Designing a nanobody against a Trichoplax Roadblock/LAMTOR2 protein

The target is a Roadblock/LAMTOR2 domain-containing protein from Trichoplax, and the sequence used may be just one domain of it.

Target sequence: MNDYDNEVSSPCMLKTKVLHEILNEAHSSDIVGIVLMTLEGSLVAYTNRNTDEDSTSSAAIASNIWSSYVHLGQMVLYSDDLDMIMIDGKDGQVVISNAANMLLCIFAKPSAAMGLIKAKAQILCRHLDKPLRSLKQQG

Starting nanobody: QVQLVESGGGLVQVGGSLRLSCVVSGSLFSLDEVGWYRQAPGKRREMVADINILGTTTYAGSVKGRFTISRDNAKKTSYLQMNNVKPEDTGVYYCRLDSLSDYWGQGTQVTVSS

Predicted starting complex, target first:
């Protein structure tokens, strides 16, 4: 499972560890999980409550949802500026947001207040901005 | 390393007031929900007040109208203003961060004397 332990000292691994720590701090009793991914659906980070397999599947699904809504917005609204997708379902809530041209996805319990989850996503995106821009730039 | 340090406890007379502080380090704080709990000798630790990241507060029935929880994100600090204290408010008061690992302070003693 942890075949990458010998890479802990690399700059890329240290930056990924910081991302995991930030996501874990945003986690609370109303949140099921938090996943960070590229626009193409590649997993970047997730909270410790997620499994690797679940997070990979969530990343792929969220990127497809995001891409579909970007496409719809271009076709119907002539807009490229999708900011956030919020899904309020009977069994849970999902928020997908753009964070430095990556995707942040928060899964919340049905009892969670949507306004609180939206606020958490916005605050989390602000805290992620600098680490994510740093990760995209080759040192 | 997340650390929570409570302060402001001490001896207070029945009907008096006291303000407790919880200073947090090693956390973003703005993403954390904060709670205050208390434990009297021989009793379970009980919730006193909570405040979420939007500033919405919740209180135990026994303290509602007498205690006020607040937060100052710039100072990474939560306050518990205790007014019109009663003998049953005596105990050790703890702050808590609702996070993946749940963080607790070491507590501060409040003693209400008549």
């Amino acid at each position: 499972m942890n075949d990458y332990d010998n890479e802990v000292s690399s700059p890329c691994m240290l930056k990924t560890k910081v991302l995991h720590e930030i996501l874990n701090e945003a986690h609370s009793s109303d949140i099921v999980g938090i996943v960070l991914m590229t626009l193409e659906g590649s997993l970047v980070a997730y909270t410790n409550r997620n499994t690797d397999e679940d997070s990979t599947s969530s990343a792929a699904i969220a990127s497809n949802i995001w891409s579909s809504y970007v496409h719809l917005g271009q076709m119907v609204l002539y807009s490229d500026d999708l900011d956030m997708i919020m899904i309020d379902g009977k069994d849970g809530q999902v928020v997908i947001s753009n964070a430095a041209n990556m995707l942040l996805c928060i899964f919340a319990k049905p009892s969670a207040a949507m306004g609180l989850i939206k606020a958490k996503a916005q605050i989390l995106c602000r805290h992620l901005d600098k680490p994510l821009r740093s990760l995209k730039q080759q040192g | 390393q997340v650390q929570l340090v409570e302060s402001g406890g001490g001896l207070v007379q029945v009907g008096g007031s006291l303000r407790l502080s919880c200073v947090v380090s090693g956390s973003l704080f703005s993403l954390d929900e904060v709670g205050w709990y208390r434990q009297a000798p021989g009793k379970r630790r009980e919730m006193v007040a909570d405040i979420n990241i939007l500033g919405t507060t919740t209180y135990a029935g026994s303290v509602k109208g007498r205690f006020t929880i607040s937060r100052d994100n710039a100072k990474k600090t939560s306050y518990l203003q205790m007014n019109n204290v009663k003998p049953e408010d005596t105990g050790v008061y703890y702050c808590r961060l609702d996070s993946l690992s749940d963080y607790w302070g070491q507590g501060t003693q409040v003693t209400v004397s008549s």

Residues are numbered sequentially along each chain, not by an antibody scheme. Every structure and binding effect described here is computed rather than measured.

The site on the target has two helical parts. One carries I22, N24, E25 and A26, and the other L116, A119, K120, I123, L124 and H127. Beside them lie loop residues H27 to D30 and T47 to R49. Each variant is built on the current lead, initially the starting nanobody, and compared with it.

If a variant with S27->F and E33->L in CDR1 were made, would it lose grip on the target? Result: Yes, its predicted grip loosens. In the lead, binder S27 only grazes target E25, and binder E33 grazes target L116. Both become hydrophobic, and the variant cannot be placed reliably, so the contacts do not show which replacement is responsible. Neither is kept.

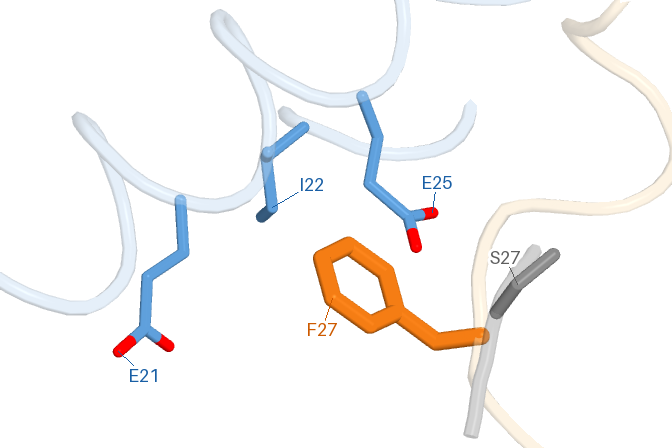
S27->F laid onto the earlier design's pose near target E21, I22 and E25, with the old side chain gray, the new one orange and target residues blue. In every panel, a dashed line is a polar contact in that particular model; the description keeps to bonds found in a majority of the models.

Is the S99->T variant, in CDR3, worse at binding than the current lead? Result: No, it is predicted to be far better. Serine just brushes target N24, E25 and H27, whereas threonine rests against E25, and binder D32 now leans on E25 too. The added methyl group probably fills space and steadies the loop while preserving the hydroxyl. This variant becomes the lead.

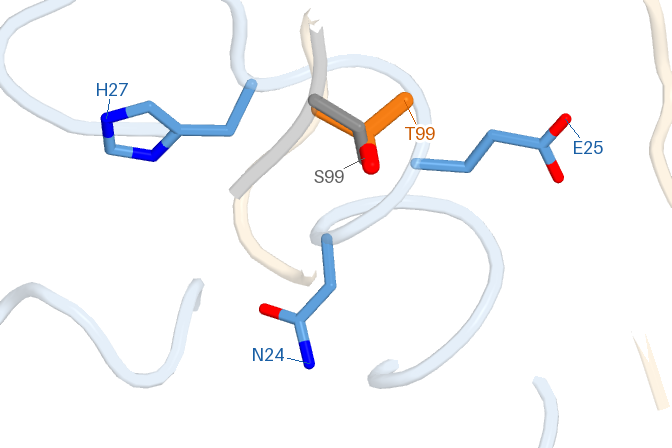
S99->T with target N24, E25 and H27.

Is binding better after L28->S in CDR1, or not? Result: Not better; the prediction is about unchanged. Leucine touches target I22, E25 and H127 and makes a backbone hydrogen bond to E25. Serine gives up I22, keeps the rest and adds a hydrogen bond to E25. The polar gain may offset the hydrophobic loss. The lead keeps L28.

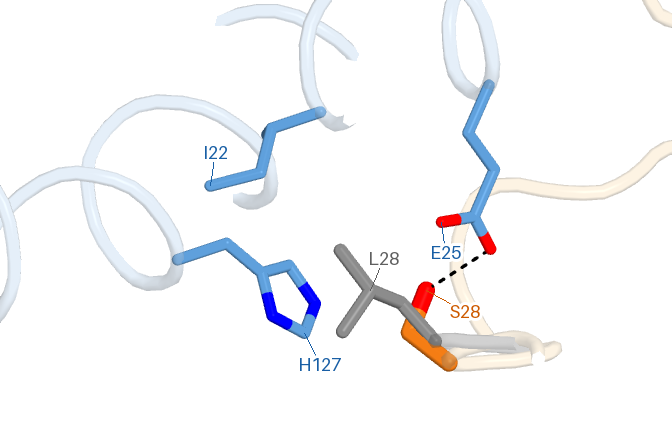
L28->S with target I22, E25 and H127.

Would D98->N in CDR3 loosen the nanobody's grip? Result: Yes, the modelled grip is weaker. Aspartate lies against target S28 and S29 and hydrogen bonds to S29, including its backbone. Asparagine holds no lasting contact, and binder L31 also loses a backbone hydrogen bond to target K120. The two side chains are nearly the same size, which suggests that this loop favors the charged carboxylate, a stronger hydrogen bond acceptor. D98 stays.

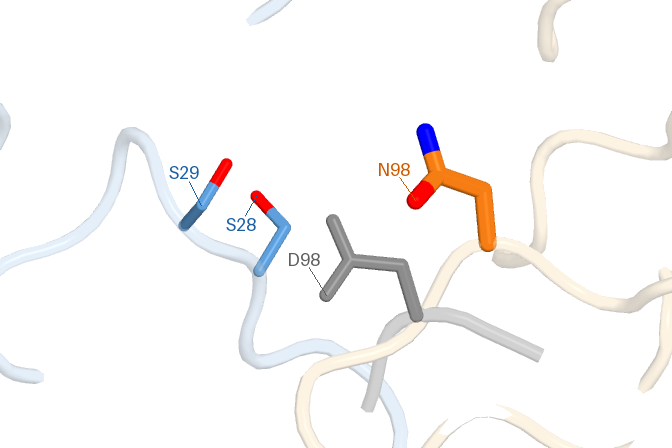
D98->N with target S28 and S29.

Does the L28->Y variant bind worse than the current lead? Result: No, it is predicted to bind better. Tyrosine meets the same target residues as leucine, I22, E25 and H127, and retains the backbone hydrogen bond to E25. Its broad ring may cover them more fully, although the contacts alone do not explain the gain. Y28 is carried forward.

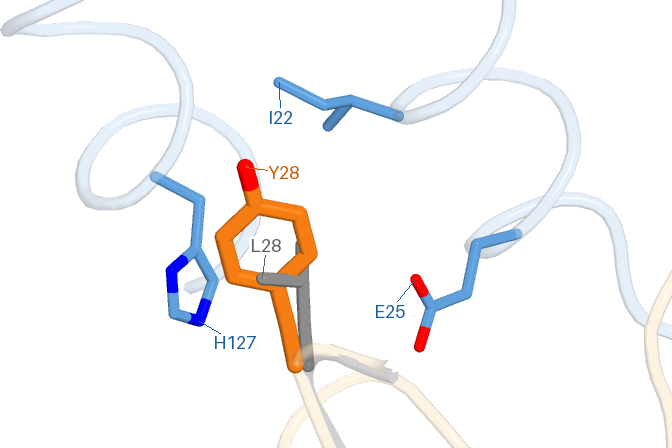
L28->Y with target I22, E25 and H127.

Is binding better after S30->F in CDR1 and D98->Q in CDR3, or not? Result: Not better; it is predicted to be far worse, and no dependable binding arrangement emerges. Phenylalanine cannot supply the side-chain hydrogen bond that serine offers target H127. Glutamine, like asparagine, removes the carboxylate facing target S29. Either change or both could be responsible, and both are dropped.

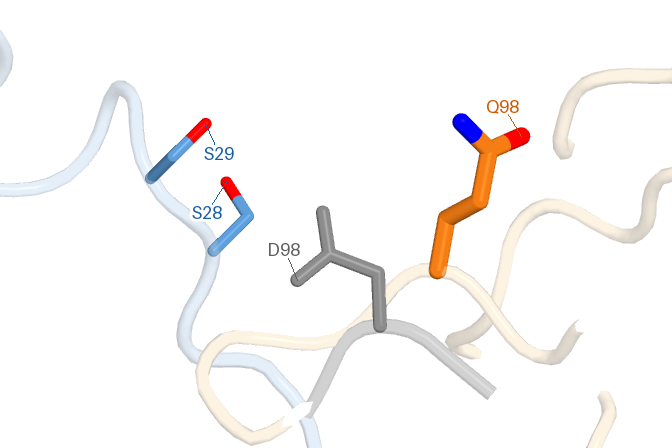
D98->Q with target S28 and S29.

Would a variant with E33->D in CDR1 and L54->I in CDR2 lose grip? Result: No, its computed grip tightens. Binder E33 forms a salt bridge with target K120 in the lead, but the shorter aspartate loses it and sits near the like charge of target D30. Isoleucine keeps leucine's contact with target L116 but not with A119, which binder I53 also leaves. These changes look unfavorable and do not account for the improvement. The pair enters the lead together.

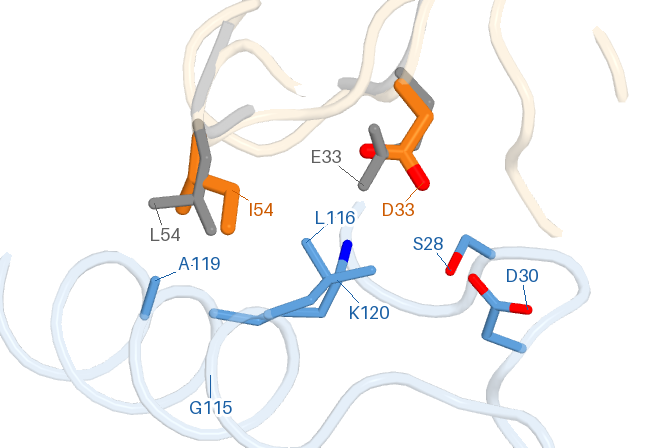
L54->I and E33->D with target D30, L116, A119 and K120.

Is the variant with D32->P in CDR1 and T99->N in CDR3 worse than the current lead? Result: Yes, far worse by prediction. Both positions still touch target E25. Proline removes a negative charge beside it, and asparagine adds a hydrogen bond to its backbone. However, binder Y28 moves from target H127 toward V18 and E21, binder S30 loses its hydrogen bond to H127, and binder L31 leaves target A26. Proline's rigid backbone may reshape CDR1, though the asparagine could also contribute. The lead is unchanged.

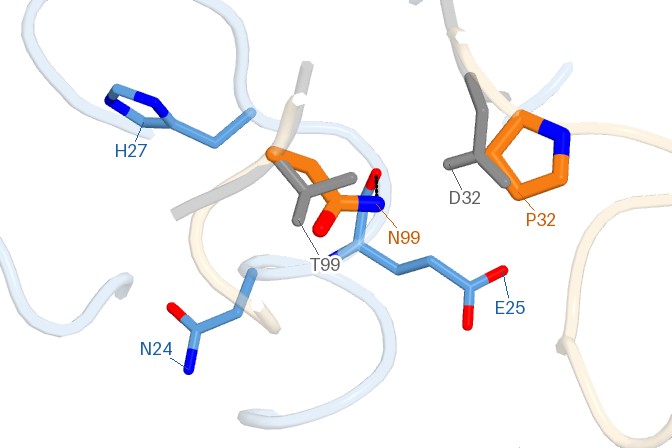
T99->N and D32->P with target N24, E25 and H27.

Does G55->D in CDR2 improve binding, or not? Result: It does not; predicted binding is about the same. Neither glycine nor aspartate makes a steady contact with the target, so the new charge probably has nothing to act on. G55 remains.

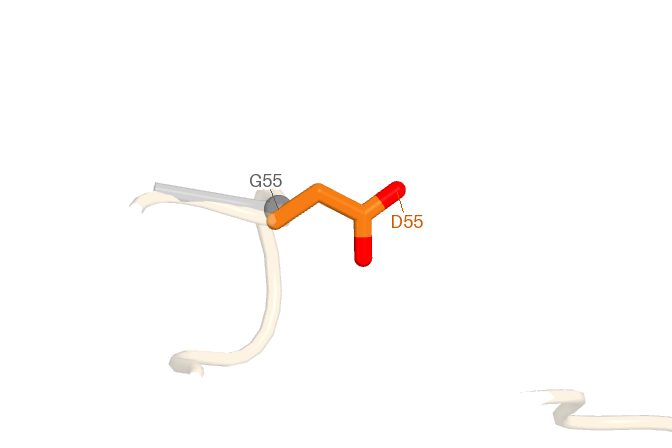
G55->D, with no target residue close enough to be drawn.

If S30->Y in CDR1 and I54->T in CDR2 were made together, would the grip loosen? Result: Yes, it is expected to loosen greatly. Tyrosine lies against target H127 without serine's hydrogen bond, and binder L31 loses touch with H127. Threonine still meets target L116 but offers it less hydrophobic surface than isoleucine. A ring at position 30 may crowd its neighbor, but the two effects cannot be separated. Neither replacement is kept.

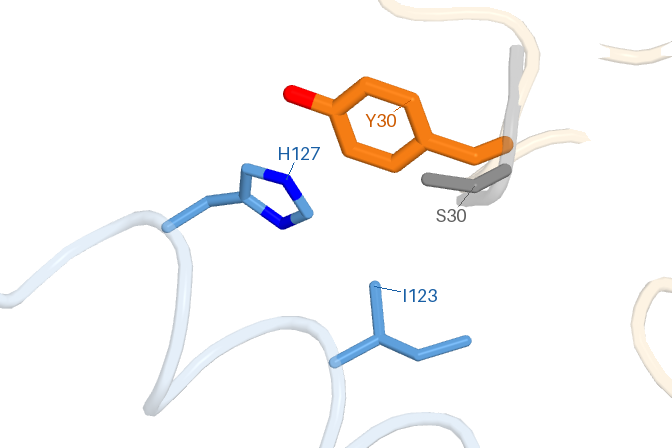
S30->Y with target I123 and H127.

Is the N52->L variant, in CDR2, a poorer binder than the current lead? Result: Yes, it is predicted to be much poorer. Binder N52 rests against target L116, so leucine might seem a natural partner, yet the variant has no trustworthy placement on the target. Asparagine's polar amide may help hold CDR2 in shape, a role leucine could not fill. N52 stays.

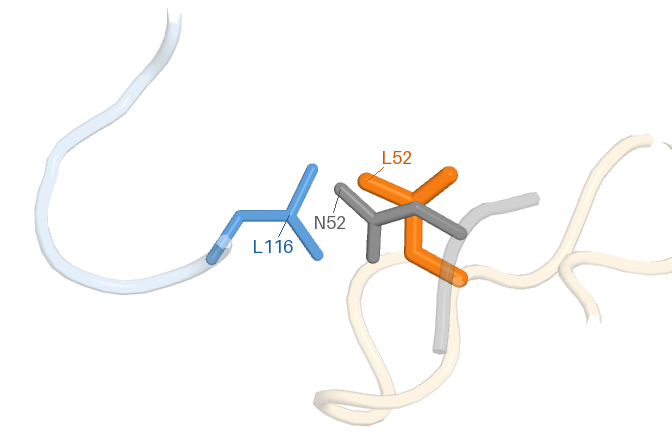
N52->L with target L116.

Is binding better after F29->W in CDR1, or not? Result: Better, yes, in the prediction. Binder F29 makes a backbone hydrogen bond to target E25, while tryptophan only skims that residue. The gains appear elsewhere: binder D33 forms a salt bridge with target K120, and binder I53 regains target A119. The larger ring probably acts indirectly, by adjusting how the loops sit. W29 joins the lead.

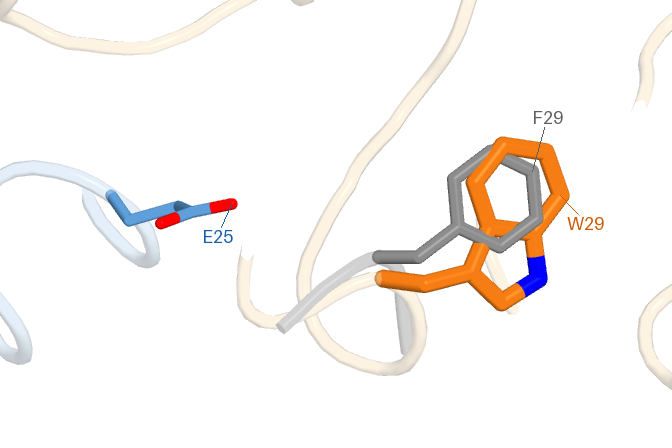
F29->W with target E25.

Would L31->F in CDR1 cost the nanobody some grip? Result: Yes, the predicted grip slackens. Leucine nestles among target A26, I123, L124 and H127, and its backbone hydrogen bonds to target K120. Phenylalanine keeps those neighbors and also reaches E25, but the hydrogen bond disappears. The ring may be too bulky to let the backbone settle as before. L31 is retained.

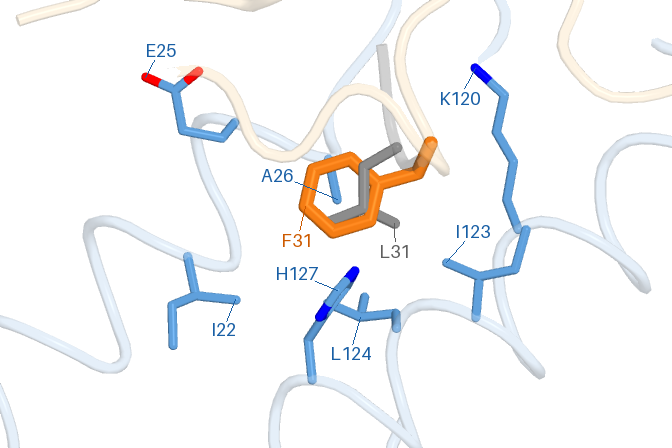
L31->F with target E25, A26, K120, I123, L124 and H127.

Is the variant with L97->Y and T99->D in CDR3 worse at binding than the current lead? Result: Yes, it is computed to be far worse, and its position on the target is uncertain. Binder L97 has no steady target contact, while T99 sits against target E25. Aspartate there could repel the glutamate, and tyrosine at 97 could disturb the loop, but neither is tested alone. Both are discarded.

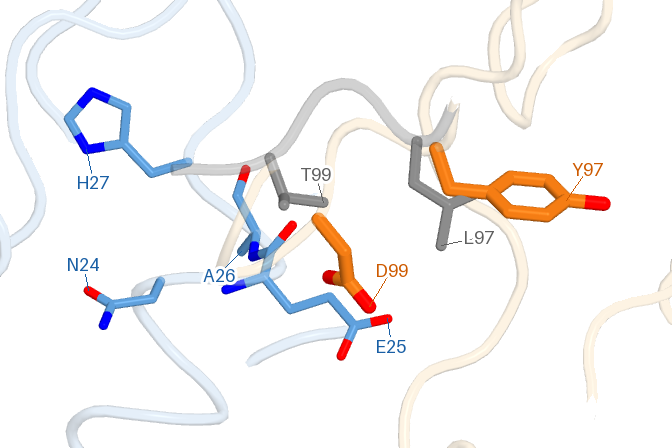
T99->D and L97->Y laid onto the earlier design's pose near target N24, E25, A26 and H27.

Is binding better after S30->D and D32->Y in CDR1, or not? Result: Better, yes, as modelled. Aspartate at binder position 30 preserves the hydrogen bond to target H127 and adds close contact with it and with I123. Tyrosine at 32 replaces a like charge beside target E25 with a hydrogen bond. Binder S101 and Y103 also gain hydrogen bonds to E25, although Y28 loses its backbone bond there. Relieving repulsion plausibly helps, but the credit belongs to the pair, and both are kept.

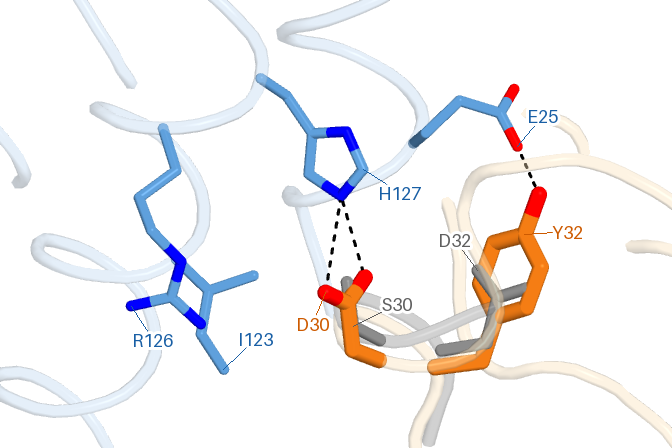
S30->D and D32->Y with target E25, I123, R126 and H127.

This last lead is the best design overall, carrying L28->Y, F29->W, S30->D, D32->Y, E33->D, L54->I and S99->T. It is predicted to bind far better than the starting nanobody, with a confidently modelled interface.

Final nanobody: QVQLVESGGGLVQVGGSLRLSCVVSGSYWDLYDVGWYRQAPGKRREMVADINIIGTTTYAGSVKGRFTISRDNAKKTSYLQMNNVKPEDTGVYYCRLDTLSDYWGQGTQVTVSS

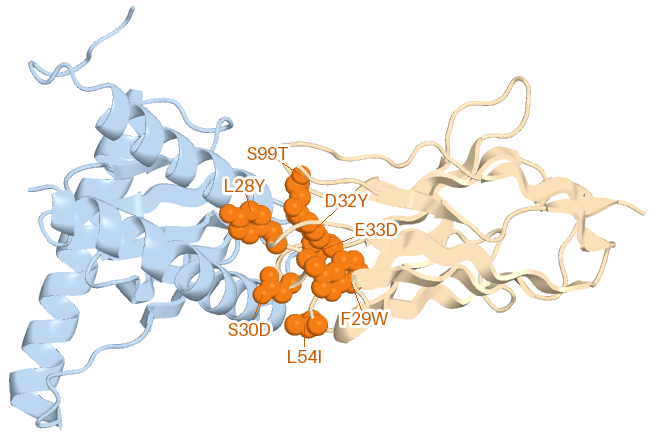
The whole final complex, with the target pale blue, the binder pale orange and the side chains that differ from the start as orange spheres.

The predictions favor surrounding target E25 with uncharged side chains that press against it or donate hydrogen bonds, as binder Y28, Y32, T99, S101 and Y103 do. Along the target helix from L116 to H127, they favor leucine at binder position 31 and a compact hydrogen bonding residue at 30. Binder N52, I53 and I54 cover target L116, D33 pairs with target K120, and tryptophan at 29 seems to help indirectly. At the target's loops, aspartate at 98 holds S28 and S29, while binder L100 lies against N24, H27, T47 and R49.

The predictions argue against phenylalanine at 31, leucine at 52 and an amide in place of D98. With less certainty, because these were tried only in pairs, they also discourage aromatic rings at 30, proline at 32, and asparagine or aspartate at 99.